The binder covers a surface of the reactive intermediate deaminase TdcF that is built mostly from loops. A hydrophobic stretch rich in valine and proline lies alongside a turn of small, polar residues and an acidic patch that runs into a helix.

Target sequence: MAQVIPVDLPDLGQPFSWATRAAGMTFTAQGPVRGDGTIETGSIEAQARLTFENLRRTLAAGGLRLHDVAQVLIYLTEDEDMRAVDRVYRTFFDAPYPNRSTVVVKALVVPGMRIEIVAYAAACDAPARATTNSPI

The binder is an antibody Fv, with starting sequence: VH: QVQLVQSGAEVKKPGSSVKVSCKASGGDFSYHIVSWVRQAPGQGLEWMGGIFSLLVTTNYAQKFQGRVTITADESTSTAYMELSSLRSEDTAVYYCARTTRKNSSGLALDIWGQGTMVTVSS VL: DIQMTQSPSTLSASVGDRVTITCRASQSIERYLAWYQQKPGKAPKLLIYKSKYLESGVPSRFSGSGSGTEFTLTISSLQPDDFATYYCQQALSYPLTFGGGTKVEIK

Backbone model:
Amino acid sequence: MAQVIPVDLPDLGQPFSWATRAAGMTFTAQGPVRGDGTIETGSIEAQARLTFENLRRTLAAGGLRLHDVAQVLIYLTEDEDMRAVDRVYRTFFDAPYPNRSTVVVKALVVPGMRIEIVAYAAACDAPARATTNSPI
Amino acid sequence: QVQLVQSGAEVKKPGSSVKVSCKASGGDFSYHIVSWVRQAPGQGLEWMGGIFSLLVTTNYAQKFQGRVTITADESTSTAYMELSSLRSEDTAVYYCARTTRKNSSGLALDIWGQGTMVTVSS
Amino acid sequence: DIQMTQSPSTLSASVGDRVTITCRASQSIERYLAWYQQKPGKAPKLLIYKSKYLESGVPSRFSGSGSGTEFTLTISSLQPDDFATYYCQQALSYPLTFGGGTKVEIK
């Protein structure tokens, strides 16, 4: 059963948790949500920066850092935004990089939102178990 | 086929409040921001605020902060704008309009209500 | 707030003329610029979104271009139905802001 991780992000009144933990993995989805629950709808750089800052905050609430991220799924609404998102991404992640997939979708649920991410993270592997490096 | 139908014209005294409704027919607005835009006689368009009813989040223009309240009722697909402490300068046509979802971005307004004339006079 | 400056404020033209209206943003709005047509007593009607895409049902004589801070609306051959007031709107961020309008009048 997944455990909800309490996160200092606003309650949006929708049927989801900001982060859950199950089977040694942390699951989270993030967007450009401000502390007051409003959405940053400005430039893609501003949206991406807030999104990855929210990821960092969420991981910290569960005792993790960005380097614990195993996979990032990036959803964009504009293919022209890929370069700008990559520039911001490189200010949050260093090599060795997590696995990543980026796709352009027709729309995200909130009008004006141009990026949403899903991230999976795992604590540093203990040396005892040979298969602990398979984060799923 | 989606239409936004607004409540009828109102005549108000200074200091009172007005509440204008905006009902979506042929669809809903849960996945749209409903914005309120006013136009004083002979003047341009002025955005007042908007609501995204799915997340119950609002944004207001600074000029109207504290006097305007925008709400929505999902069950009836109706948005409301209430403007308080009315003054003669608030005489205007008040429009509701919703965001487009075409090309998955931007806050452009693709469907507009017919407008509601609010006249503030003593 | 992003200020939108629209020019000219009034434009006189004849049926068949090529008409160009310009809109300048006080800071970059990328391509998030919308154009509206408004006739007296009517609500605005969306013509163009994201700088250059025509809304469904808008005649192909309307076109838009621009990015960053400078944008244009062009009517390639003015028709009688096109005498109206036109507004630009930045659609990037709150507060949403409009240009002051361009009234296109018969010459």

Binder residues are marked HC (heavy chain) or LC (light chain), and unmarked residues belong to the target. Numbering is sequential along each chain, not by an antibody scheme. All structures and binding changes come from a model's predictions, not from measurement.

## Candidate 1

The first candidate has asparagine in place of HC Leu54 and phenylalanine in place of HC Leu55. Both leucines rest against Gln14, and the second also meets Leu12. Together, these mutations greatly improve predicted binding, and they enter the baseline, the best design so far.

HC Asn54 keeps a backbone hydrogen bond to Gln14, HC Phe55 additionally reaches Val110, and LC Arg31 gains a salt bridge to Glu78. The ring may bridge the hydrophobic groups better, though neither mutation is tested alone.

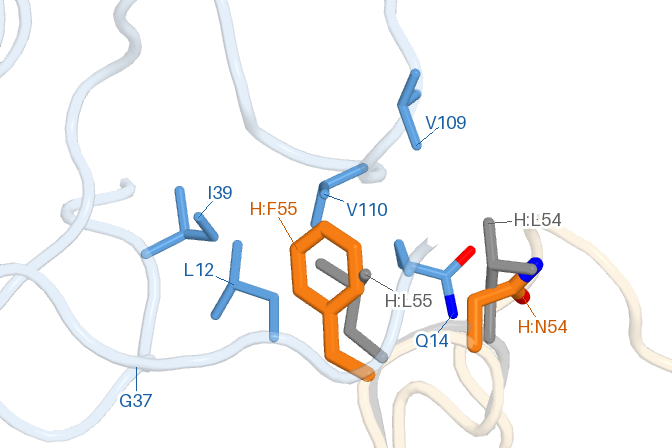
Asparagine and phenylalanine in place of HC Leu54 and HC Leu55 near Leu12, Gln14 and Val110, with old side chains gray, new ones orange and target residues blue. Here and below, any dashes link polar atoms that lie close in one sampled model; only those that persist from model to model count as bonds in the text.

## Candidate 2

Glycine goes in place of HC Ser104, which only grazes Thr77, Glu78 and Lys106. After this mutation, the modelled complex is about as stable as before, and the baseline stands.

The glycine backbone hydrogen-bonds to Glu78. The serine side chain apparently contributes little in this setting.

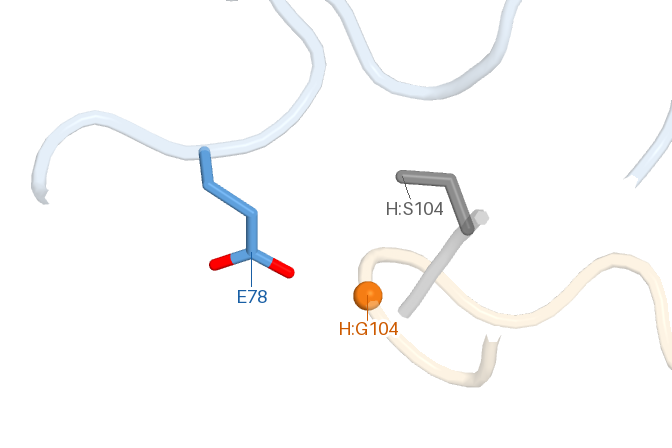
Glycine in place of HC Ser104 near Glu78, with the old binder overlaid on the new pose.

## Candidate 3

Tyrosine goes in place of HC Phe52, which covers Val109, Val110 and Pro111, and asparagine in place of LC Leu92, which lies on Gly42. Predicted binding with this pair worsens, so neither is kept.

The tyrosine loses Val109, and the asparagine only skims the target. Either loss of nonpolar contact could be responsible.

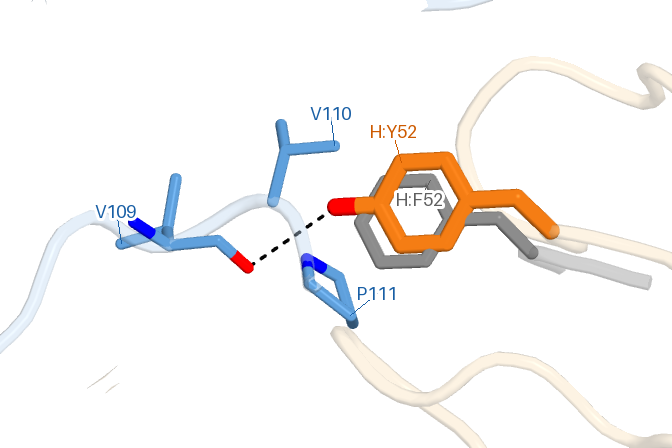
Tyrosine in place of HC Phe52, beside Val109, Val110 and Pro111.

## Candidate 4

This candidate has serine in place of HC Phe55, tyrosine in place of HC Ser105 and asparagine in place of LC Tyr94. HC Phe55 contacts Leu12, Gln14 and Val110, HC Ser105 has no stable partner, and LC Tyr94 touches Thr41. With these mutations, computed affinity falls sharply, and the baseline stays.

HC Ser55 retains only Leu12, HC Tyr105 finds no partner, and LC Asn94 trades packing for a backbone bond to Thr41. Removing the contacting rings is a likely cost.

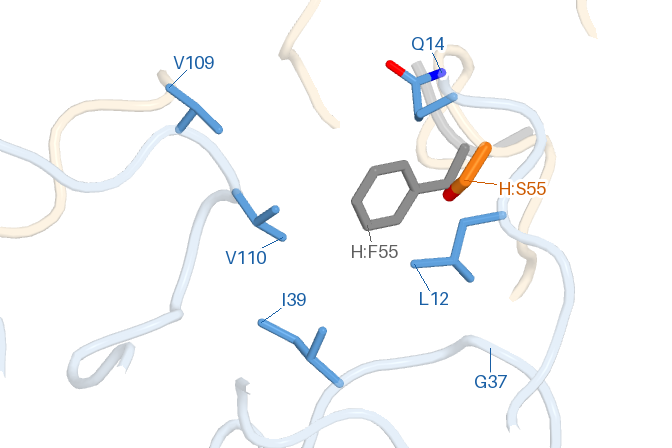
Serine in place of HC Phe55, near Leu12, Gln14 and Val110.

## Candidate 5

Valine goes in place of HC Ile33, leucine in place of HC Phe55 and glycine in place of HC Ser104. The isoleucine touches Pro111, the ring spans Leu12, Gln14 and Val110, and the serine is scarcely engaged. The predicted consequence is weaker binding, and the set is dropped.

Valine still meets Pro111 and glycine again bonds to Glu78, but leucine misses Val110. Since the glycine alone is neutral, suspicion falls on the smaller hydrophobic side chains.

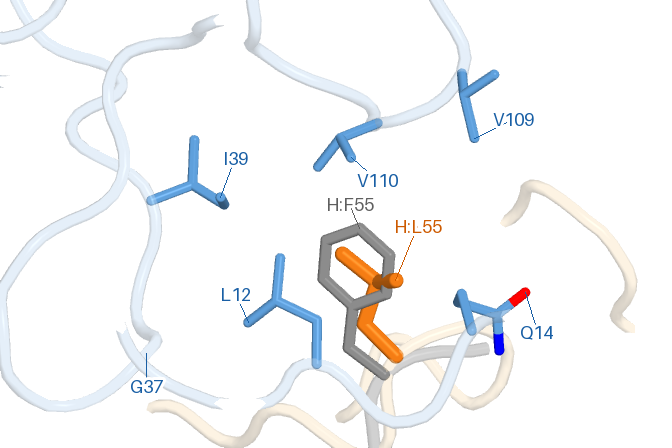
Leucine in place of HC Phe55, near Leu12, Gln14 and Val110.

## Candidate 6

Phenylalanine goes in place of LC Leu92, which rests on Gly42. Owing to this mutation, the modelled complex strengthens, giving a new baseline.

LC Phe92 lies against Gly42 and Ser43 and forms a backbone-to-backbone hydrogen bond with Gly42, while the LC Tyr94 backbone bonds to Thr41. Glycine leaves the target's main chain exposed, which probably suits a flat ring.

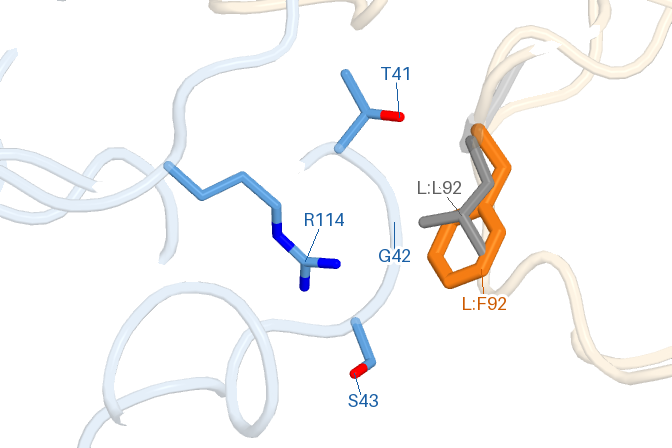
Phenylalanine in place of LC Leu92, beside Thr41, Gly42 and Ser43.

## Candidate 7

The mutations are leucine in place of HC Phe55, lysine in place of HC Thr100 and proline in place of HC Ser104. The ring reaches Val110, the threonine has no lasting contact, and the serine now touches Thr77 and bonds to the Lys106 backbone. Predicted binding with these worsens greatly, and all are discarded.

Leucine again loses Val110, lysine finds no partner, and proline keeps Thr77 without the hydrogen bond. The lost contacts and a stiffer loop may all contribute.

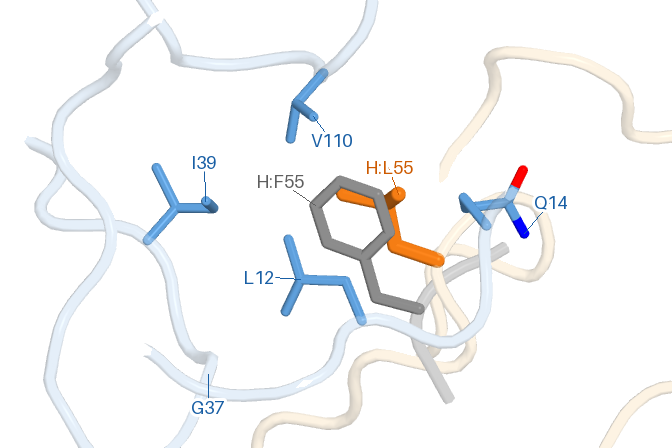
Leucine in place of HC Phe55, with Leu12, Gln14 and Val110.

## Candidate 8

Proline goes in place of HC Asn103, serine in place of HC Gly106 and asparagine in place of LC Ser93. HC Asn103 brushes Lys106, HC Gly106 brushes Pro111 and Gly112, and LC Ser93 sits against Thr41. With these mutations, predicted affinity rises, and all three join the baseline.

LC Asn93 hydrogen-bonds to Thr41 and touches Gly42. The new HC residues make little contact, but HC Ser104 now meets Ala107 and bonds to the backbones of Leu108 and Gly112. A reshaped loop may therefore share the credit.

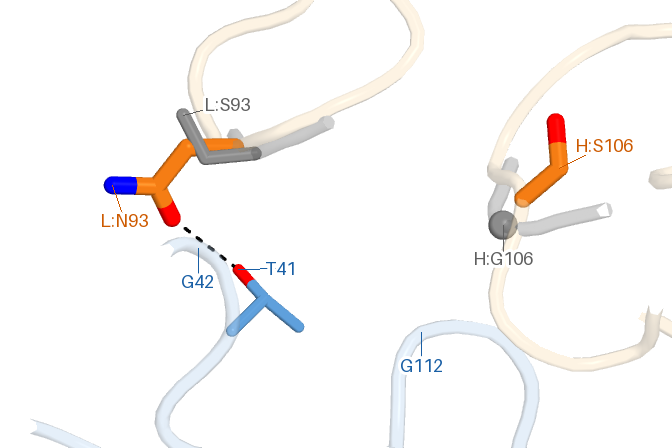
Asparagine in place of LC Ser93 and serine in place of HC Gly106, with Thr41, Gly42 and Gly112.

## Candidate 9

This candidate has glycine in place of HC Ser104, valine in place of LC Leu33 and asparagine in place of LC Phe92. The serine holds Ala107, Leu108 and Gly112, the leucine has no stable contact, and the ring covers Gly42 and Ser43. The computed result is much weaker binding, so the baseline remains.

Glycine and asparagine make only glancing contacts, and valine stays unengaged. Losing the ring probably hurts, and the serine, dispensable earlier, may matter now that it has partners.

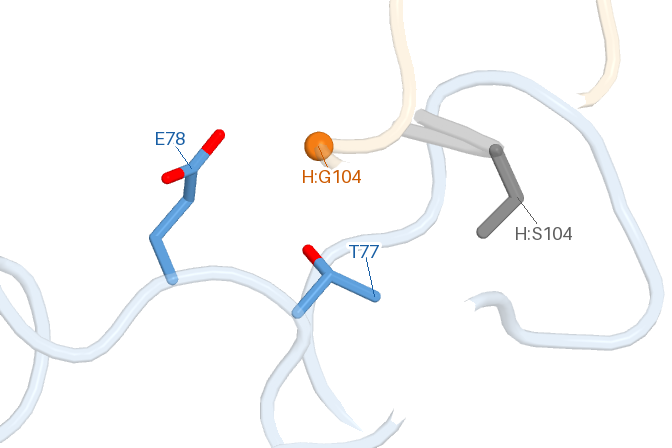
Glycine in place of HC Ser104 near Thr77 and Glu78, with the old binder overlaid on the new pose.

## Candidate 10

Aspartate goes in place of LC Asn93, which bonds to Thr41 and touches Gly42. Following this mutation, the complex keeps roughly its predicted strength, and the baseline retains asparagine.

Aspartate preserves both contacts, suggesting that shape and hydrogen bonding matter more here than charge.

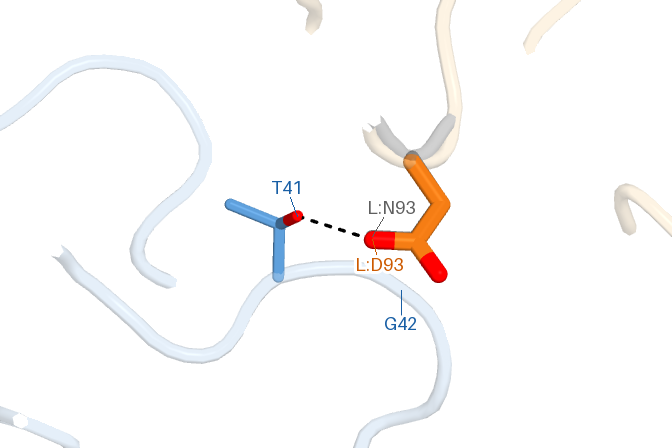
Aspartate in place of LC Asn93, beside Thr41 and Gly42.

## Candidate 11

Arginine goes in place of HC Tyr31, which leans on Val109, and tyrosine in place of LC Glu30, which forms a salt bridge with Arg114 but lies near Asp81. Modelled binding with this pair worsens markedly, and it is set aside.

The arginine still touches Val109, whereas LC Tyr30 merely grazes Ser43 and Glu45. Losing the salt bridge plausibly outweighs any relief of repulsion from Asp81, although the HC mutation may also cost.

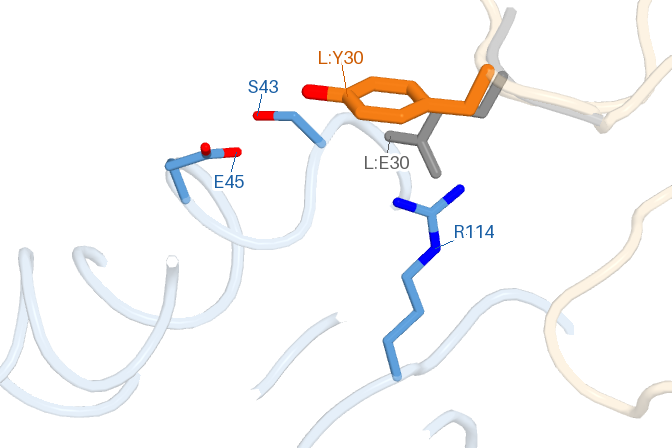
Tyrosine in place of LC Glu30, with Ser43, Glu45 and Arg114.

## Candidate 12

Tryptophan goes in place of HC His32, which skims Pro111, and valine in place of LC Tyr94, which rests on Thr41. With these mutations, expected affinity falls steeply, and neither is carried forward.

Tryptophan makes no lasting contact, valine offers Thr41 only a backbone bond, and HC Phe52 loses Val110. The bulky indole may disturb its neighbours, and the tyrosine ring may be missed, as in candidate 4.

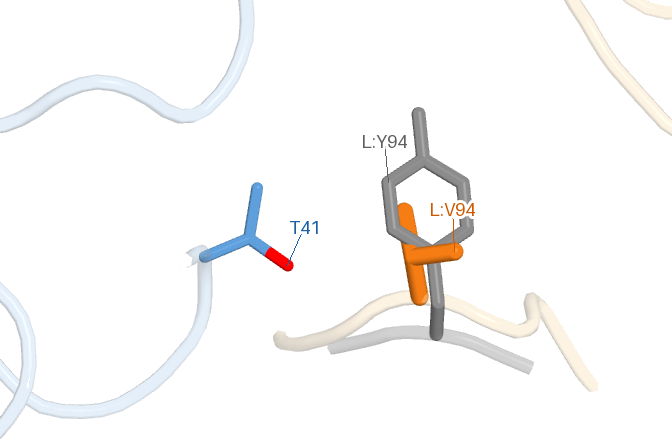
Valine in place of LC Tyr94, beside Thr41.

## Candidate 13

Histidine goes in place of HC Asn59, which grazes Thr38, and arginine in place of LC Tyr32, which lies against Arg114. The predicted consequence is poorer binding, leaving the baseline unchanged.

Histidine settles on Thr38. The new arginine pairs with Glu78 but also presses against the positive Arg114, and LC Phe92 loses its Gly42 bond. Repulsion may outweigh the added salt bridge.

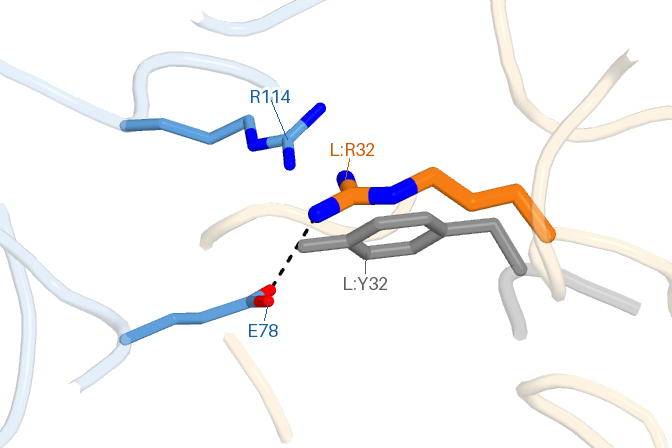
Arginine in place of LC Tyr32, with Glu78 and Arg114.

## Candidate 14

The mutations are tyrosine in place of HC Phe55, phenylalanine in place of HC Thr99 and histidine in place of HC Ser105. The old ring spans Leu12, Gln14 and Val110, the threonine meets Pro111, and the serine lightly touches Thr77, Glu78 and nearby residues. Owing to this set, the modelled complex weakens greatly, and the baseline stands.

Tyrosine exchanges Gln14 for Phe16, phenylalanine keeps Pro111, and histidine hydrogen-bonds to Thr77 and Glu78. HC Tyr31 loses Val109, but the contacts do not clearly explain so large a drop.

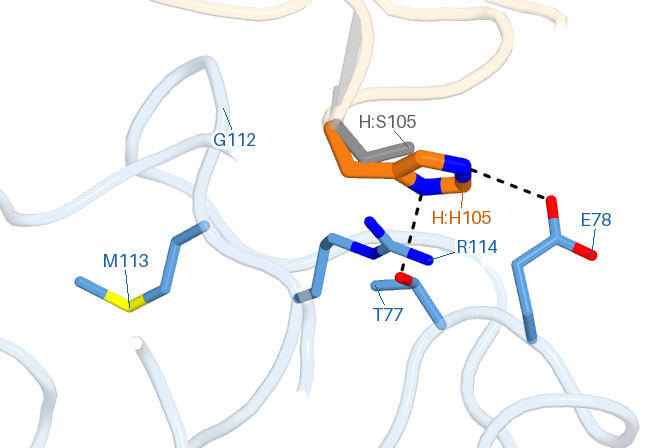
Histidine in place of HC Ser105, among Thr77, Glu78, Gly112 and Arg114.

## Candidate 15

Lysine goes in place of HC Arg101, threonine in place of HC Ser106 and phenylalanine in place of LC Asn93. The arginine bonds to the Leu108 and Val109 backbones, the serine brushes Gly112, and the asparagine bonds to Thr41. Predicted binding with these is far worse, and none is kept.

Lysine and threonine have no stable partners, and phenylalanine touches Thr41 without bonding to it. Lost hydrogen bonds are a likely cause, since lysine cannot reproduce arginine's broad array of donors.

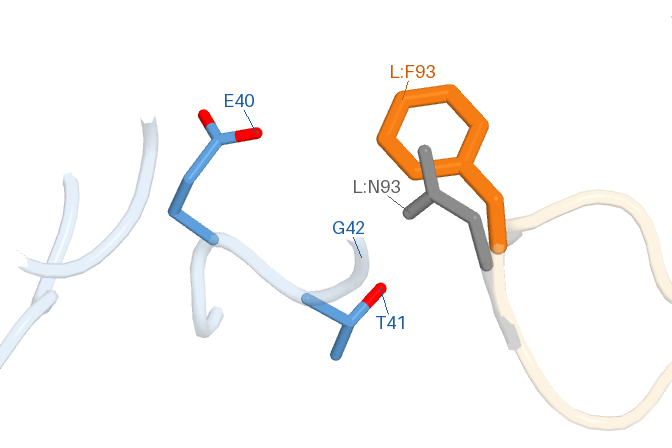
Phenylalanine in place of LC Asn93, near Glu40, Thr41 and Gly42.

## Candidate 16

Arginine goes in place of HC Thr57, which sits on Gly37. With this mutation, computed affinity stays about where it was, as does the baseline.

Arginine keeps Gly37 and adds hydrogen bonds to the Asp11 and Asp36 backbones. The cost of ordering and desolvating a long side chain may cancel the gain.

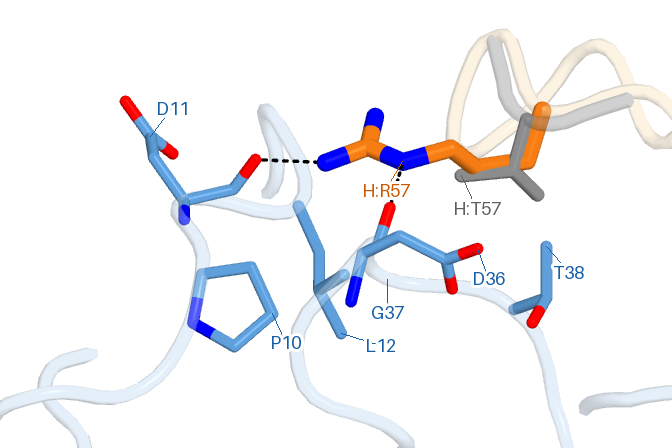
Arginine in place of HC Thr57, with Asp11, Asp36 and Gly37.

## Candidate 17

Isoleucine goes in place of HC Phe55, glutamine in place of HC Ser104 and threonine in place of LC Phe92. The HC ring reaches Val110, the serine holds Ala107, Leu108 and Gly112, and the LC ring covers Gly42 and Ser43. The predicted effect is weaker binding, and the baseline stays.

Glutamine adds bonds to the Val110 and Met113 backbones, but isoleucine misses Val110 and threonine shifts to Thr41. The extra bonds apparently fail to compensate for the missing rings.

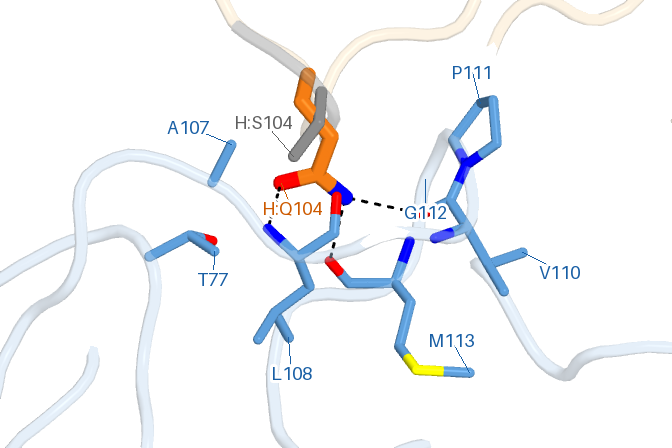
Glutamine in place of HC Ser104, among Ala107, Leu108, Val110, Gly112 and Met113.

## The resulting design

Candidate 8 is the best overall, with far better predicted binding than the start. It carries HC Asn54, HC Phe55 and LC Phe92 from earlier baselines, plus HC Pro103, HC Ser106 and LC Asn93.

Final sequence: VH: QVQLVQSGAEVKKPGSSVKVSCKASGGDFSYHIVSWVRQAPGQGLEWMGGIFSNFVTTNYAQKFQGRVTITADESTSTAYMELSSLRSEDTAVYYCARTTRKPSSSLALDIWGQGTMVTVSS VL: DIQMTQSPSTLSASVGDRVTITCRASQSIERYLAWYQQKPGKAPKLLIYKSKYLESGVPSRFSGSGSGTEFTLTISSLQPDDFATYYCQQAFNYPLTFGGGTKVEIK

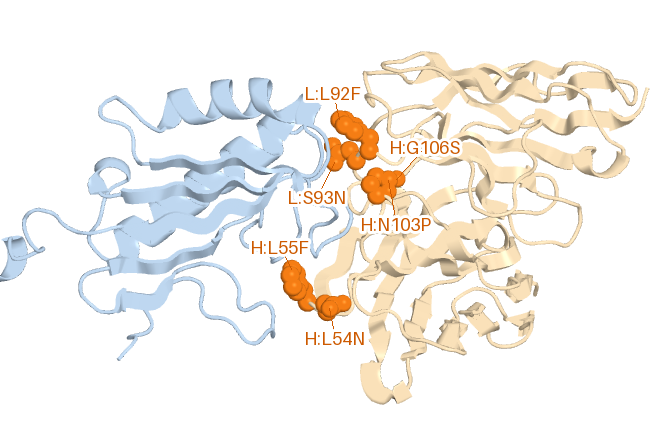
The whole final complex, with the target pale blue, the binder pale orange and side chains that differ from the start as orange spheres.

## What the predictions favor

The predictions favor hydrophobic cover over Val109, Val110 and Pro111, supplied by HC Tyr31, HC Ile33, HC Phe52 and HC Leu107, with HC Phe55 linking Val110 to Leu12. The backbone from Leu108 to Gly112 suits hydrogen-bond donors such as HC Arg101 and HC Ser104.

From Thr41 to Ser43, they favor the rings of LC Phe92 and LC Tyr94, with asparagine or aspartate between them. LC Phe92 is the only gain traced to a single mutation, so preferences drawn from combined mutations are less certain. At the charged edge, LC Glu30 and LC Tyr32 engage Arg114, while LC Lys50 pairs with Glu78.

They argue against shrinking the contacting rings, adding hydroxyls to HC Phe52 or HC Phe55, adding bulk at HC His32 or HC Thr99, and placing positive charge beside Arg114. Extra hydrogen bonds alone do not ensure better predicted binding.